The starting design is a 63-residue minibinder aimed at a thioesterase from Streptomyces. Its first helix lies across the target's surface, while its third strand pairs with a target strand through backbone hydrogen bonds.

Target sequence: MTFFTFECPIRWSDMDANGHVNNAVYARYLEETRVNMFADLVPSDPQERLRQNFVVSEQTMKFLQPLVYRTEPVAIVARVTGMKAVSFSLECEIQDDQATYLKASTLMAAYDSTQGRVRRLTAAERDSLSRFTECRDSLAA

Starting design: MSLQSVAEELAEASLDYLQAKGFKSSKEKTVDFGNYRIKVYATVEKEGDYYTATTRFEYEKIN

Structure prediction before any mutation:
């Protein structure tokens, strides 16, 4: 199984009054992860970016343990767990060698922002996303 | 600023608001951004010792 890993900096300003990362801030960490994970899919032409966009349809976060400020980044590990004609699912964990702090599920939709419509994933997008899924096809050989 | 980044800011604000209201709560927020209307439905829930937050997004082109 292949994971995408993002080493996410923790900012002092991310702490709440109790000295832990504000639960709402984790959504931003997950967004930063996706930006880095999909960097190879961003077209250089700005108009093409509008036609080949992705949006979040739904995200669920489970807060397992508080995360405290430190200078070392925390790891965010992401994998693609489902891929359909117009959508794909991500599973993410925020962790280090001591704990898992958060688990998240994110449903992404391929989107055409010029038309305001969901679109099909392109072959290039499917190929890129497949790097982060477990493939079972080799068993048939 | 992108459509998705505006949606994520709205989601973050909604979740922060819900934490202040206590648990087992929901919020719907809407913002217009360019030719888009973005709706965020956020729920925060405590199940045993754990908190769960769910956000659902809707995007509507309005022109």
């Amino acid at each position: 199984m292949t994971f995408f890993t993002f080493e996410c900096p923790i900012r002092w300003s991310d702490m709440d009054a109790n000295g832990h990362v504000n639960n709402a801030v984790y959504a931003r960490y997950l967004e930063e992860t996706r930006v880095n994970m999909f960097a190879d899919l961003v077209p250089s032409d700005p108009q093409e970016r509008l036609r080949q966009n992705f949006v979040v349809s739904e995200q669920t976060m489970k807060f397992l343990q508080p995360l405290v400020y430190r200078t070392e980044p925390v790891a965010i590990v992401a994998r693609v767990t489902g891929m359909k004609a117009v959508s794909f699912s991500l599973e993410c964990e925020i962790q280090d060698d001591q704990a898992t702090y958060l688990k998240a599920s994110t449903l992404m939709a391929a989107y055409d922002s010029t038309q305001g419509r969901v679109r099909r994933l392109t072959a290039a997008e499917r190929d890129s996303l497949s790097r982060f899924t477990e493939c079972r096809d080799s068993l048939a050989a | 600023m992108s459509l998705q980044s505006v949606a994520e800011e709205l989601a973050e604000a909604s979740l922060d608001y819900l934490q202040a209201k206590g648990f087992k709560s929901s919020k719907e927020k809407t913002v217009d951004f360019g030719n888009y209307r973005i709706k965020v439905y956020a729920t925060v829930e405590k199940e045993g010792d754990y908190y769960t937050a769910t956000t659902r997004f809707e995007y509507e082109k309005i022109n």

The structures and effects described here come from prediction rather than measurement, and real binding may differ.

The strand pairing runs along target residues Ser57 to Phe63. The binder's helix reaches target Ala24, Arg28 and Arg34, and its Leu3 and Tyr36 both rest on target Tyr111. Each variant makes two swaps in the binder and is compared with the current lead, initially the starting design. Swaps carry forward only when a variant takes the lead.

Q: Would I regret ordering alanine in place of Gln4 and phenylalanine in place of Tyr36?

A: Not really; predicted binding is about the same. Ala4 gives up packing on target Val55 and Val56 and a hydrogen bond. Phe36 loses its hydrogen bonds to the target backbone but still packs on Tyr111, Ser113 and Gly116, suggesting the ring matters more than the hydroxyl.

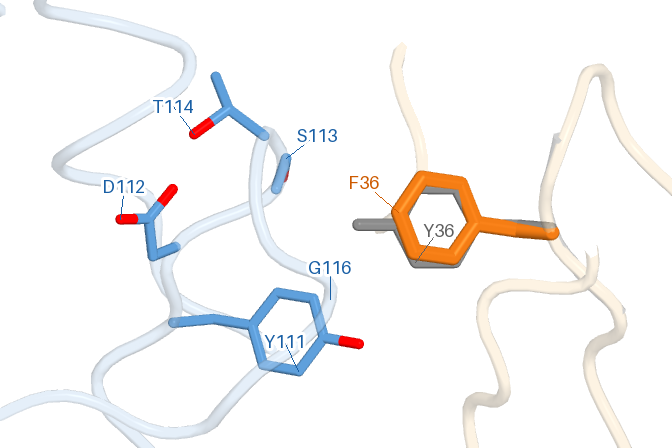
Phenylalanine in place of Tyr36 near target Tyr111, Ser113 and Gly116, with the old side chain gray, the new one orange and target residues blue. Each close-up shows one of several predicted models, with close polar atoms joined by dashes; the discussion ignores those that don't recur across predictions.

Q: Do tryptophan in place of Tyr50 and glutamine in place of Tyr59 make a better binder?

A: No, a far worse one by prediction, with no reliable placement on the target. Tyr50 lay against target Lys62 and Leu64, while Tyr59 covered Val55 and hydrogen-bonded to Val56's backbone. Disturbing both ends of the paired strand may be too much.

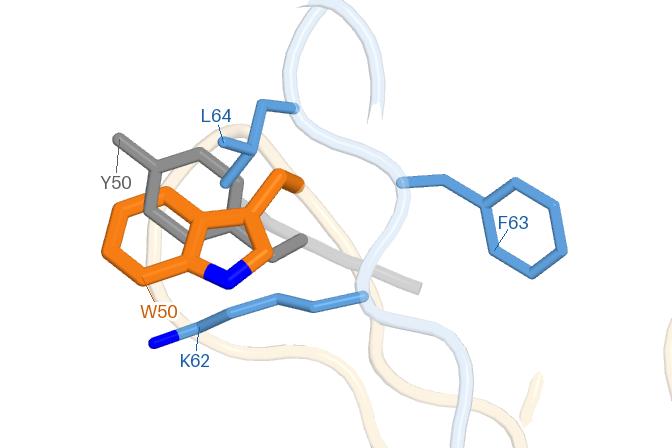
Tryptophan in place of Tyr50, near target Lys62, Phe63 and Leu64.

Q: Are valine in place of Tyr51 and methionine in place of Ala53 deleterious to binding?

A: No, they are predicted to be roughly neutral. Both positions keep their backbone pairing. Val51 adds packing on target Phe63, and Met53 reaches beyond Phe63 to Asn23 and Met61, without evident benefit.

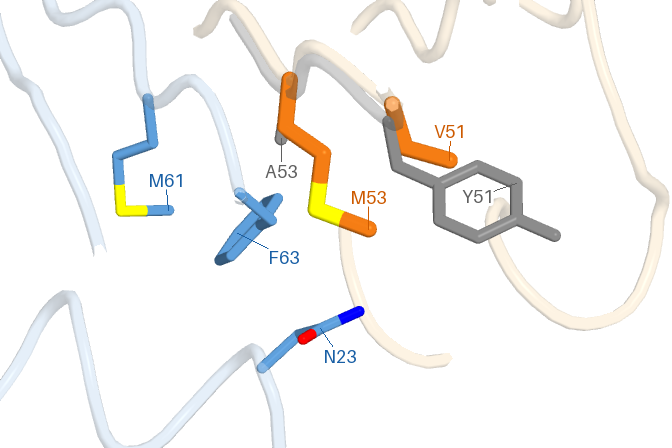
Methionine in place of Ala53 and valine in place of Tyr51, near target Asn23, Met61 and Phe63.

Q: Do arginine in place of Asp16 and proline in place of Tyr51 leave binding unchanged?

A: No, predicted binding goes up, and this becomes the current lead. Pro51 keeps the backbone bond to target Phe63 and may stiffen the strand, while binder Glu47 gains a salt bridge to target Lys62. Arg16 loses a hydrogen bond to target Asn22 and sits near the like-charged Arg28, so its contacts don't explain the gain.

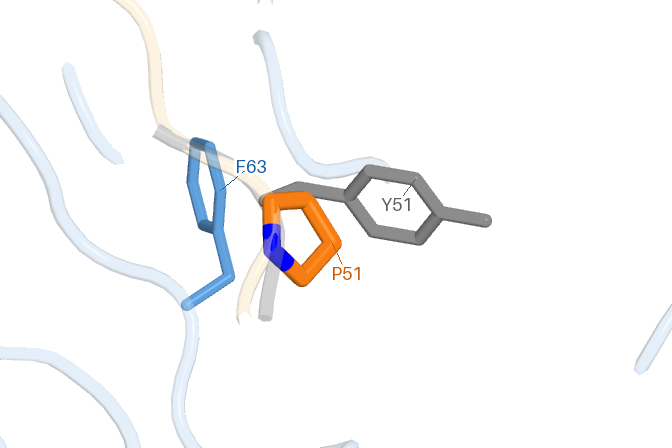
Proline in place of Tyr51, beside target Phe63.

Q: Should methionine in place of Gln4 with aspartate in place of Gln19 count as a gain-of-binding variant?

A: No, modelled binding is about level. Met4 preserves the packing on target Val55 and Val56 without glutamine's hydrogen bond. Asp19, in a loop, trades a bond to target Asn22 for a position near the target's similarly negative Asp16.

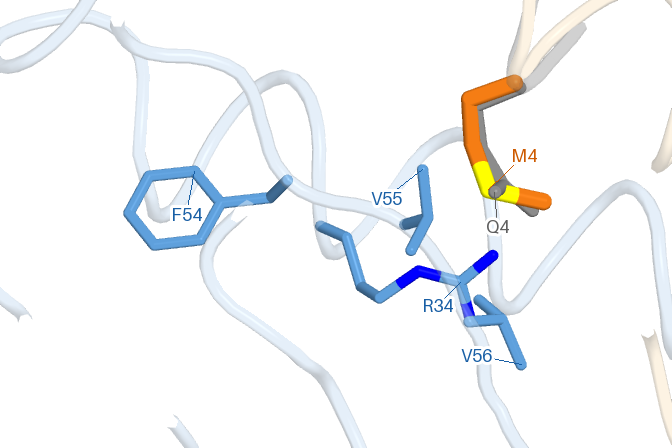
Methionine in place of Gln4, near target Phe54, Val55 and Val56.

Q: Would I regret ordering lysine in place of both Gln4 and Glu8?

A: Probably; predicted binding gets far worse. Lys4 leaves the target's two valines to hydrogen-bond with Asn53. Lys8 forms a salt bridge with target Glu31 but forfeits the one with Arg34. Contacts further along the helix also vanish, suggesting it sits less well.

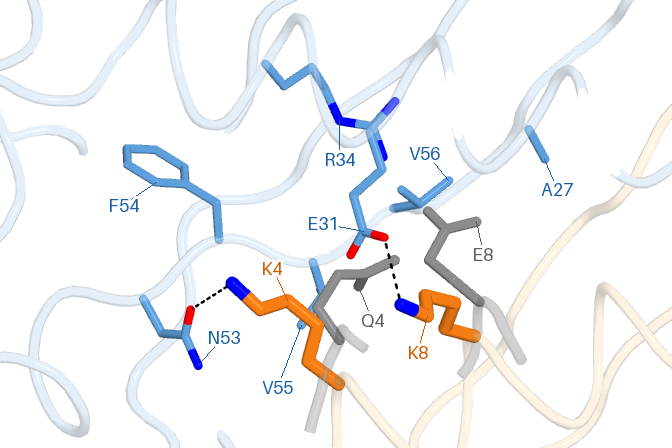
Lysines in place of Gln4 and Glu8, near target Glu31, Arg34, Asn53 and Val56.

Q: Do tyrosine in place of Glu8 and alanine in place of Glu12 improve the binder?

A: No, they are predicted to weaken it. Tyr8 packs against target Ala27 and Glu31, and Ala12 only grazes Ala24. The salt bridges to target Arg34 and Arg28 are both gone, and an aromatic ring apparently cannot compensate.

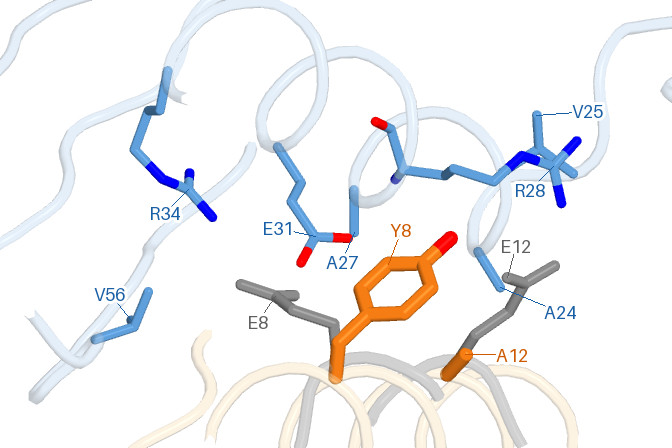
Tyrosine in place of Glu8 and alanine in place of Glu12, near target Ala24, Arg28, Glu31 and Arg34.

Q: Are lysine in place of Leu3 and proline in place of Glu47 deleterious?

A: Yes, severely so in the prediction. Lys3 still lies on target Tyr111 and adds a hydrogen bond to Ser113, but puts a charge where leucine was hydrophobic. Pro47 loses the salt bridge to target Lys62 and may distort the binder's second strand.

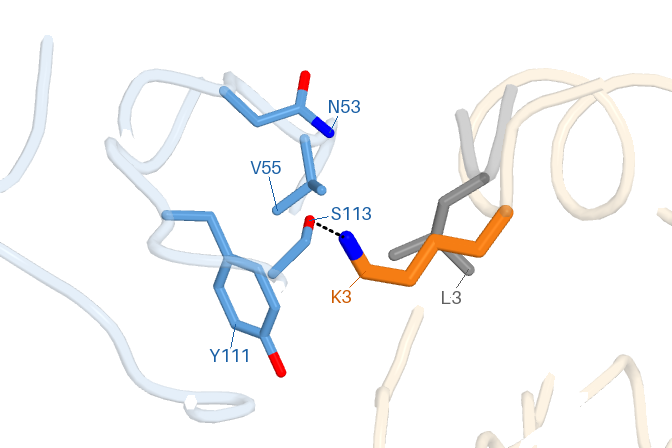
Lysine in place of Leu3, near target Tyr111 and Ser113.

Q: Do lysine in place of Thr55 and arginine in place of Phe57 leave binding unchanged?

A: No, computed binding drops steeply, and no dependable pose emerges. The originals paired with the backbone of target Gln59 and Ser57, and Phe57 also covered Val56. Long, charged side chains probably fit poorly in this closely paired stretch.

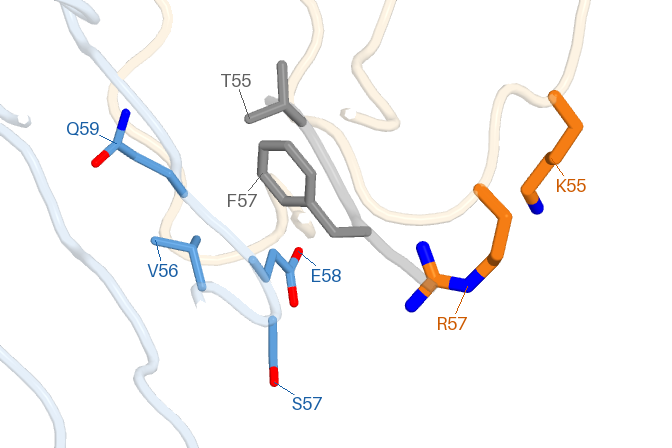
Lysine in place of Thr55 and arginine in place of Phe57, laid onto the earlier pose beside target Val56 to Gln59.

Q: Is leucine in place of Gln4 with glycine in place of Ala53 a gain-of-binding variant?

A: No, it is predicted to lose a great deal. Leu4 retains only the packing on target Val56. The strand slips: Gly53 pairs with target Phe63 instead of Met61, which binder Thr55 takes over. Glycine's flexibility and missing methyl group may allow this shift.

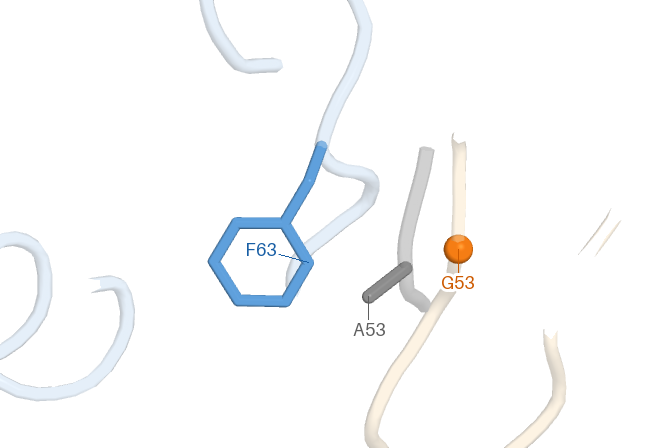
Glycine in place of Ala53 near target Phe63, with the old binder laid onto the new pose.

Q: Would I regret ordering arginine in place of Gln4 and valine in place of Tyr50?

A: Probably; expected binding gets worse. Arg4 abandons the target's valines for hydrogen bonds with Asn53 and Phe54, much as lysine did. Val50 still touches target Lys62 and Leu64, though with less surface to offer. Either swap could be responsible.

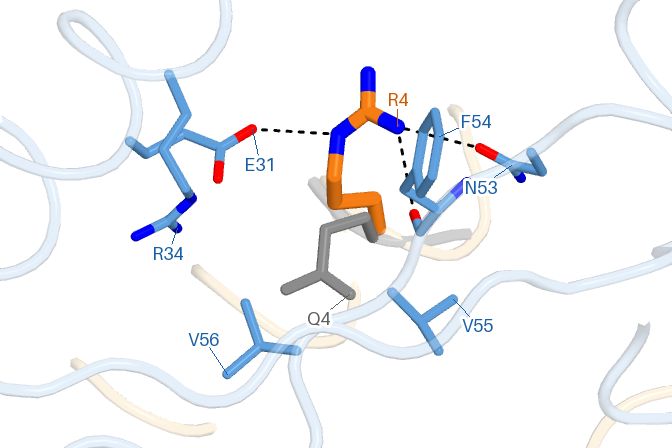
Arginine in place of Gln4, near target Asn53, Phe54, Val55 and Val56.

Q: Do aspartate in place of Glu12 and isoleucine in place of Glu47 make a better binder?

A: No, a worse one in the model. The shorter Asp12 keeps the salt bridge to target Arg28 but no longer packs on Ala24, and Ile47 loses the bridge to Lys62. Length may count alongside charge at position 12.

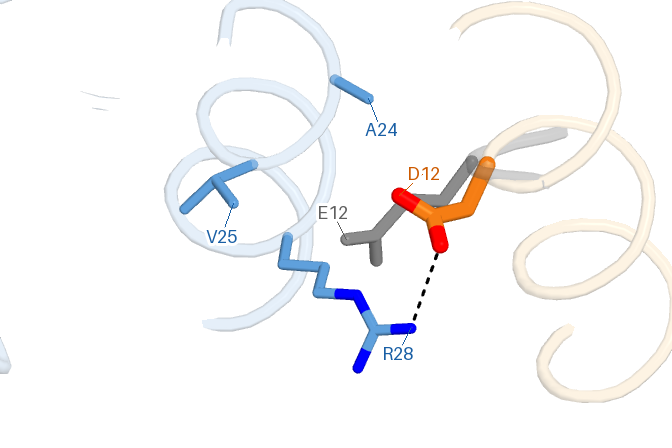
Aspartate in place of Glu12, near target Ala24 and Arg28.

Q: Are alanine in place of Leu3 and asparagine in place of Arg56 deleterious?

A: Yes, the predicted loss is large. Ala3 no longer reaches target Tyr111. Asn56 packs on target Glu58, which arginine only brushed, but removes a positive charge near that acid. The lost leucine contact is a plausible cause, though not an isolated one.

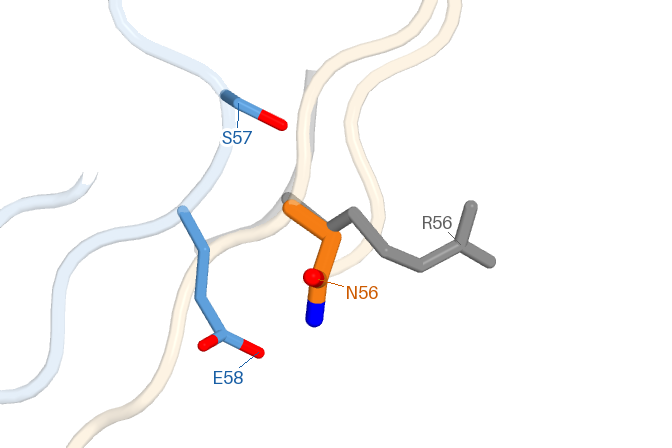
Asparagine in place of Arg56, near target Ser57 and Glu58.

Q: Do phenylalanine in place of Ala20 and valine in place of Thr52 leave binding unchanged?

A: No, predicted binding rises, and both swaps join the current lead. Val52 packs on target Lys62 as threonine did, perhaps suiting the hydrocarbon part of that side chain better. Phe20, in a loop, makes no consistent target contact here. Binder Tyr36 also regains a bond to target Gly116's backbone, lost when Arg16 and Pro51 arrived.

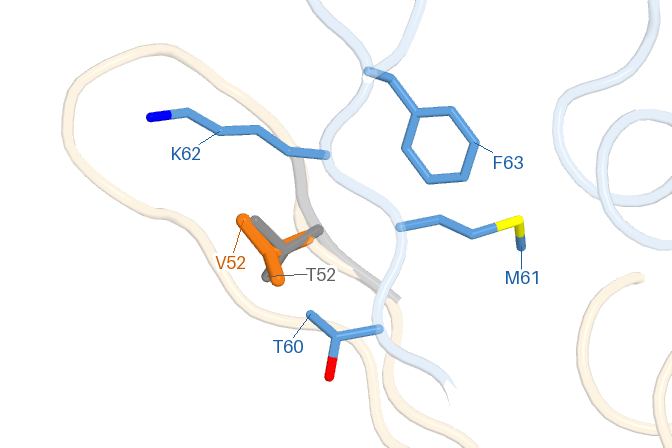
Valine in place of Thr52, beside target Thr60 to Phe63.

Q: Should glutamine in place of Met1 with alanine in place of Val31 count as a gain-of-binding variant?

A: Yes, it is predicted to gain, and it becomes the current lead. Neither position, at the chain's tip or in the first strand, holds a contact with the target before or after, so the interface offers no explanation.

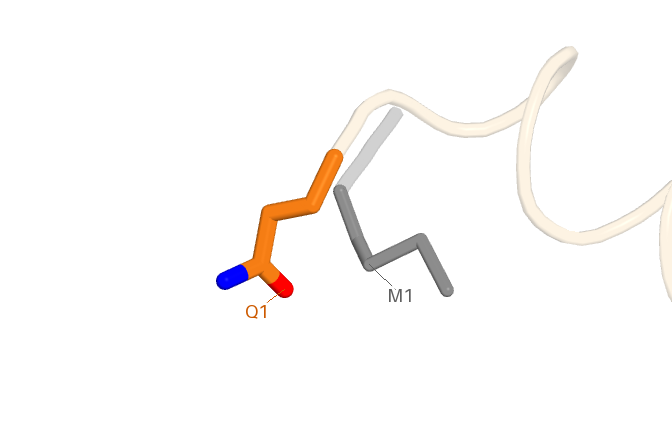
Glutamine in place of Met1, with no target residue close enough to draw.

Q: Would I regret ordering arginine in place of Leu3 and leucine in place of Glu12?

A: Probably; modelled binding gets much worse. Arg3 merely skims target Leu50 and Ser113, and both it and binder Tyr36 lose their hold on target Tyr111. Leu12 keeps the packing on target Ala24 but cannot form a salt bridge with Arg28.

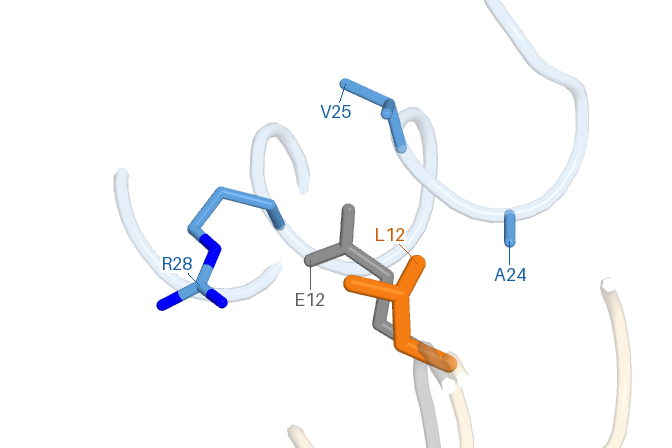
Leucine in place of Glu12, near target Ala24 and Arg28.

Q: Does methionine in place of both Tyr50 and Phe57 improve the binder?

A: No, predicted binding falls. Met50 still meets target Lys62 and Leu64. Met57 keeps its backbone pairing and target Val56 but stops packing on Ser57, and binder Leu15 loses target Met61. Flexible chains may fill these sites less well than flat rings.

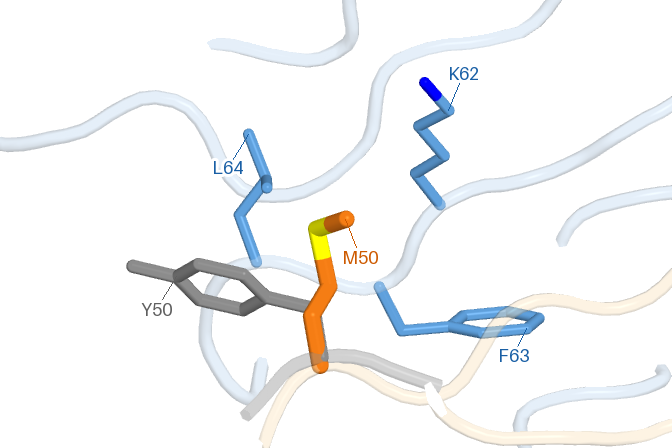
Methionine in place of Tyr50, near target Lys62, Phe63 and Leu64.

Q: Are alanine in place of Glu8 and arginine in place of Ala53 deleterious?

A: Yes, strongly so by prediction, and the binder finds no convincing pose. Ala8 cannot form the salt bridge to target Arg34, and Arg53 would bring a charge up against Met61 and Phe63. Since methionine was tolerated there, charge is a likelier problem than size alone.

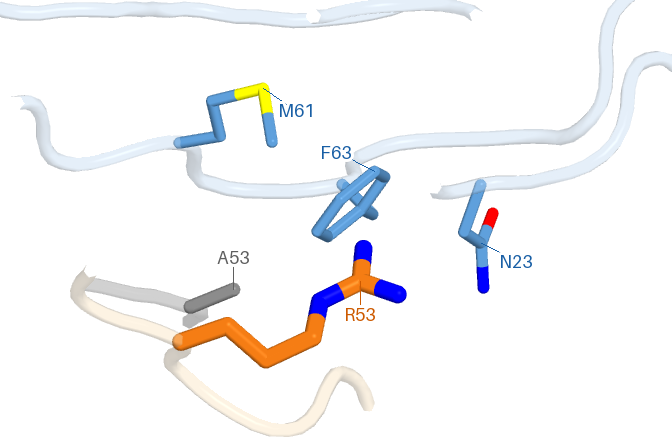
Arginine in place of Ala53, laid onto the earlier pose near target Asn23, Met61 and Phe63.

The best design overall carries Gln1, Arg16, Phe20, Ala31, Pro51 and Val52. It is predicted to bind far better than the start, with a confidently modelled interface in which Phe20 now packs on target Asn23 and Phe63.

Final design: QSLQSVAEELAEASLRYLQFKGFKSSKEKTADFGNYRIKVYATVEKEGDYPVATTRFEYEKIN

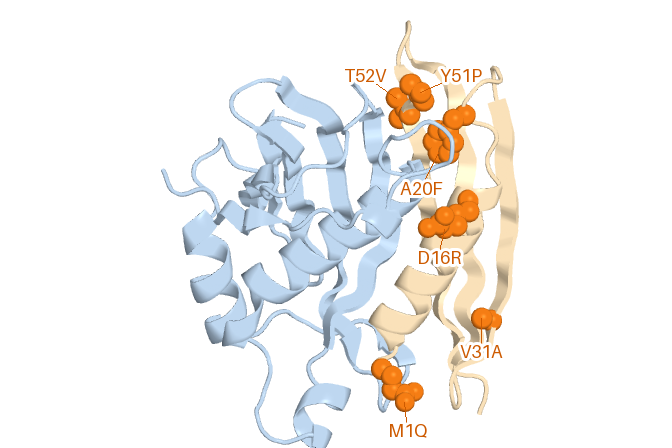
The final complex, with the target pale blue, the binder pale orange and side chains that differ from the start as orange spheres.

The predictions favor a binder strand paired in register with target Ser57 to Phe63, with aromatic rings at binder positions 50, 57 and 59, proline at 51, valine at 52 and alanine or methionine at 53. They also favor Leu3 and an aromatic residue at 36 against target Tyr111, glutamates at 8 and 12 facing target Arg34 and Arg28, and Glu47 near target Lys62.

Because swaps came in pairs, individual blame is uncertain. Still, the predictions argue against positive charges at binder positions 3, 4, 53, 55 and 57, glycine at 53, shrinking Leu3, and giving up those glutamates for extra packing.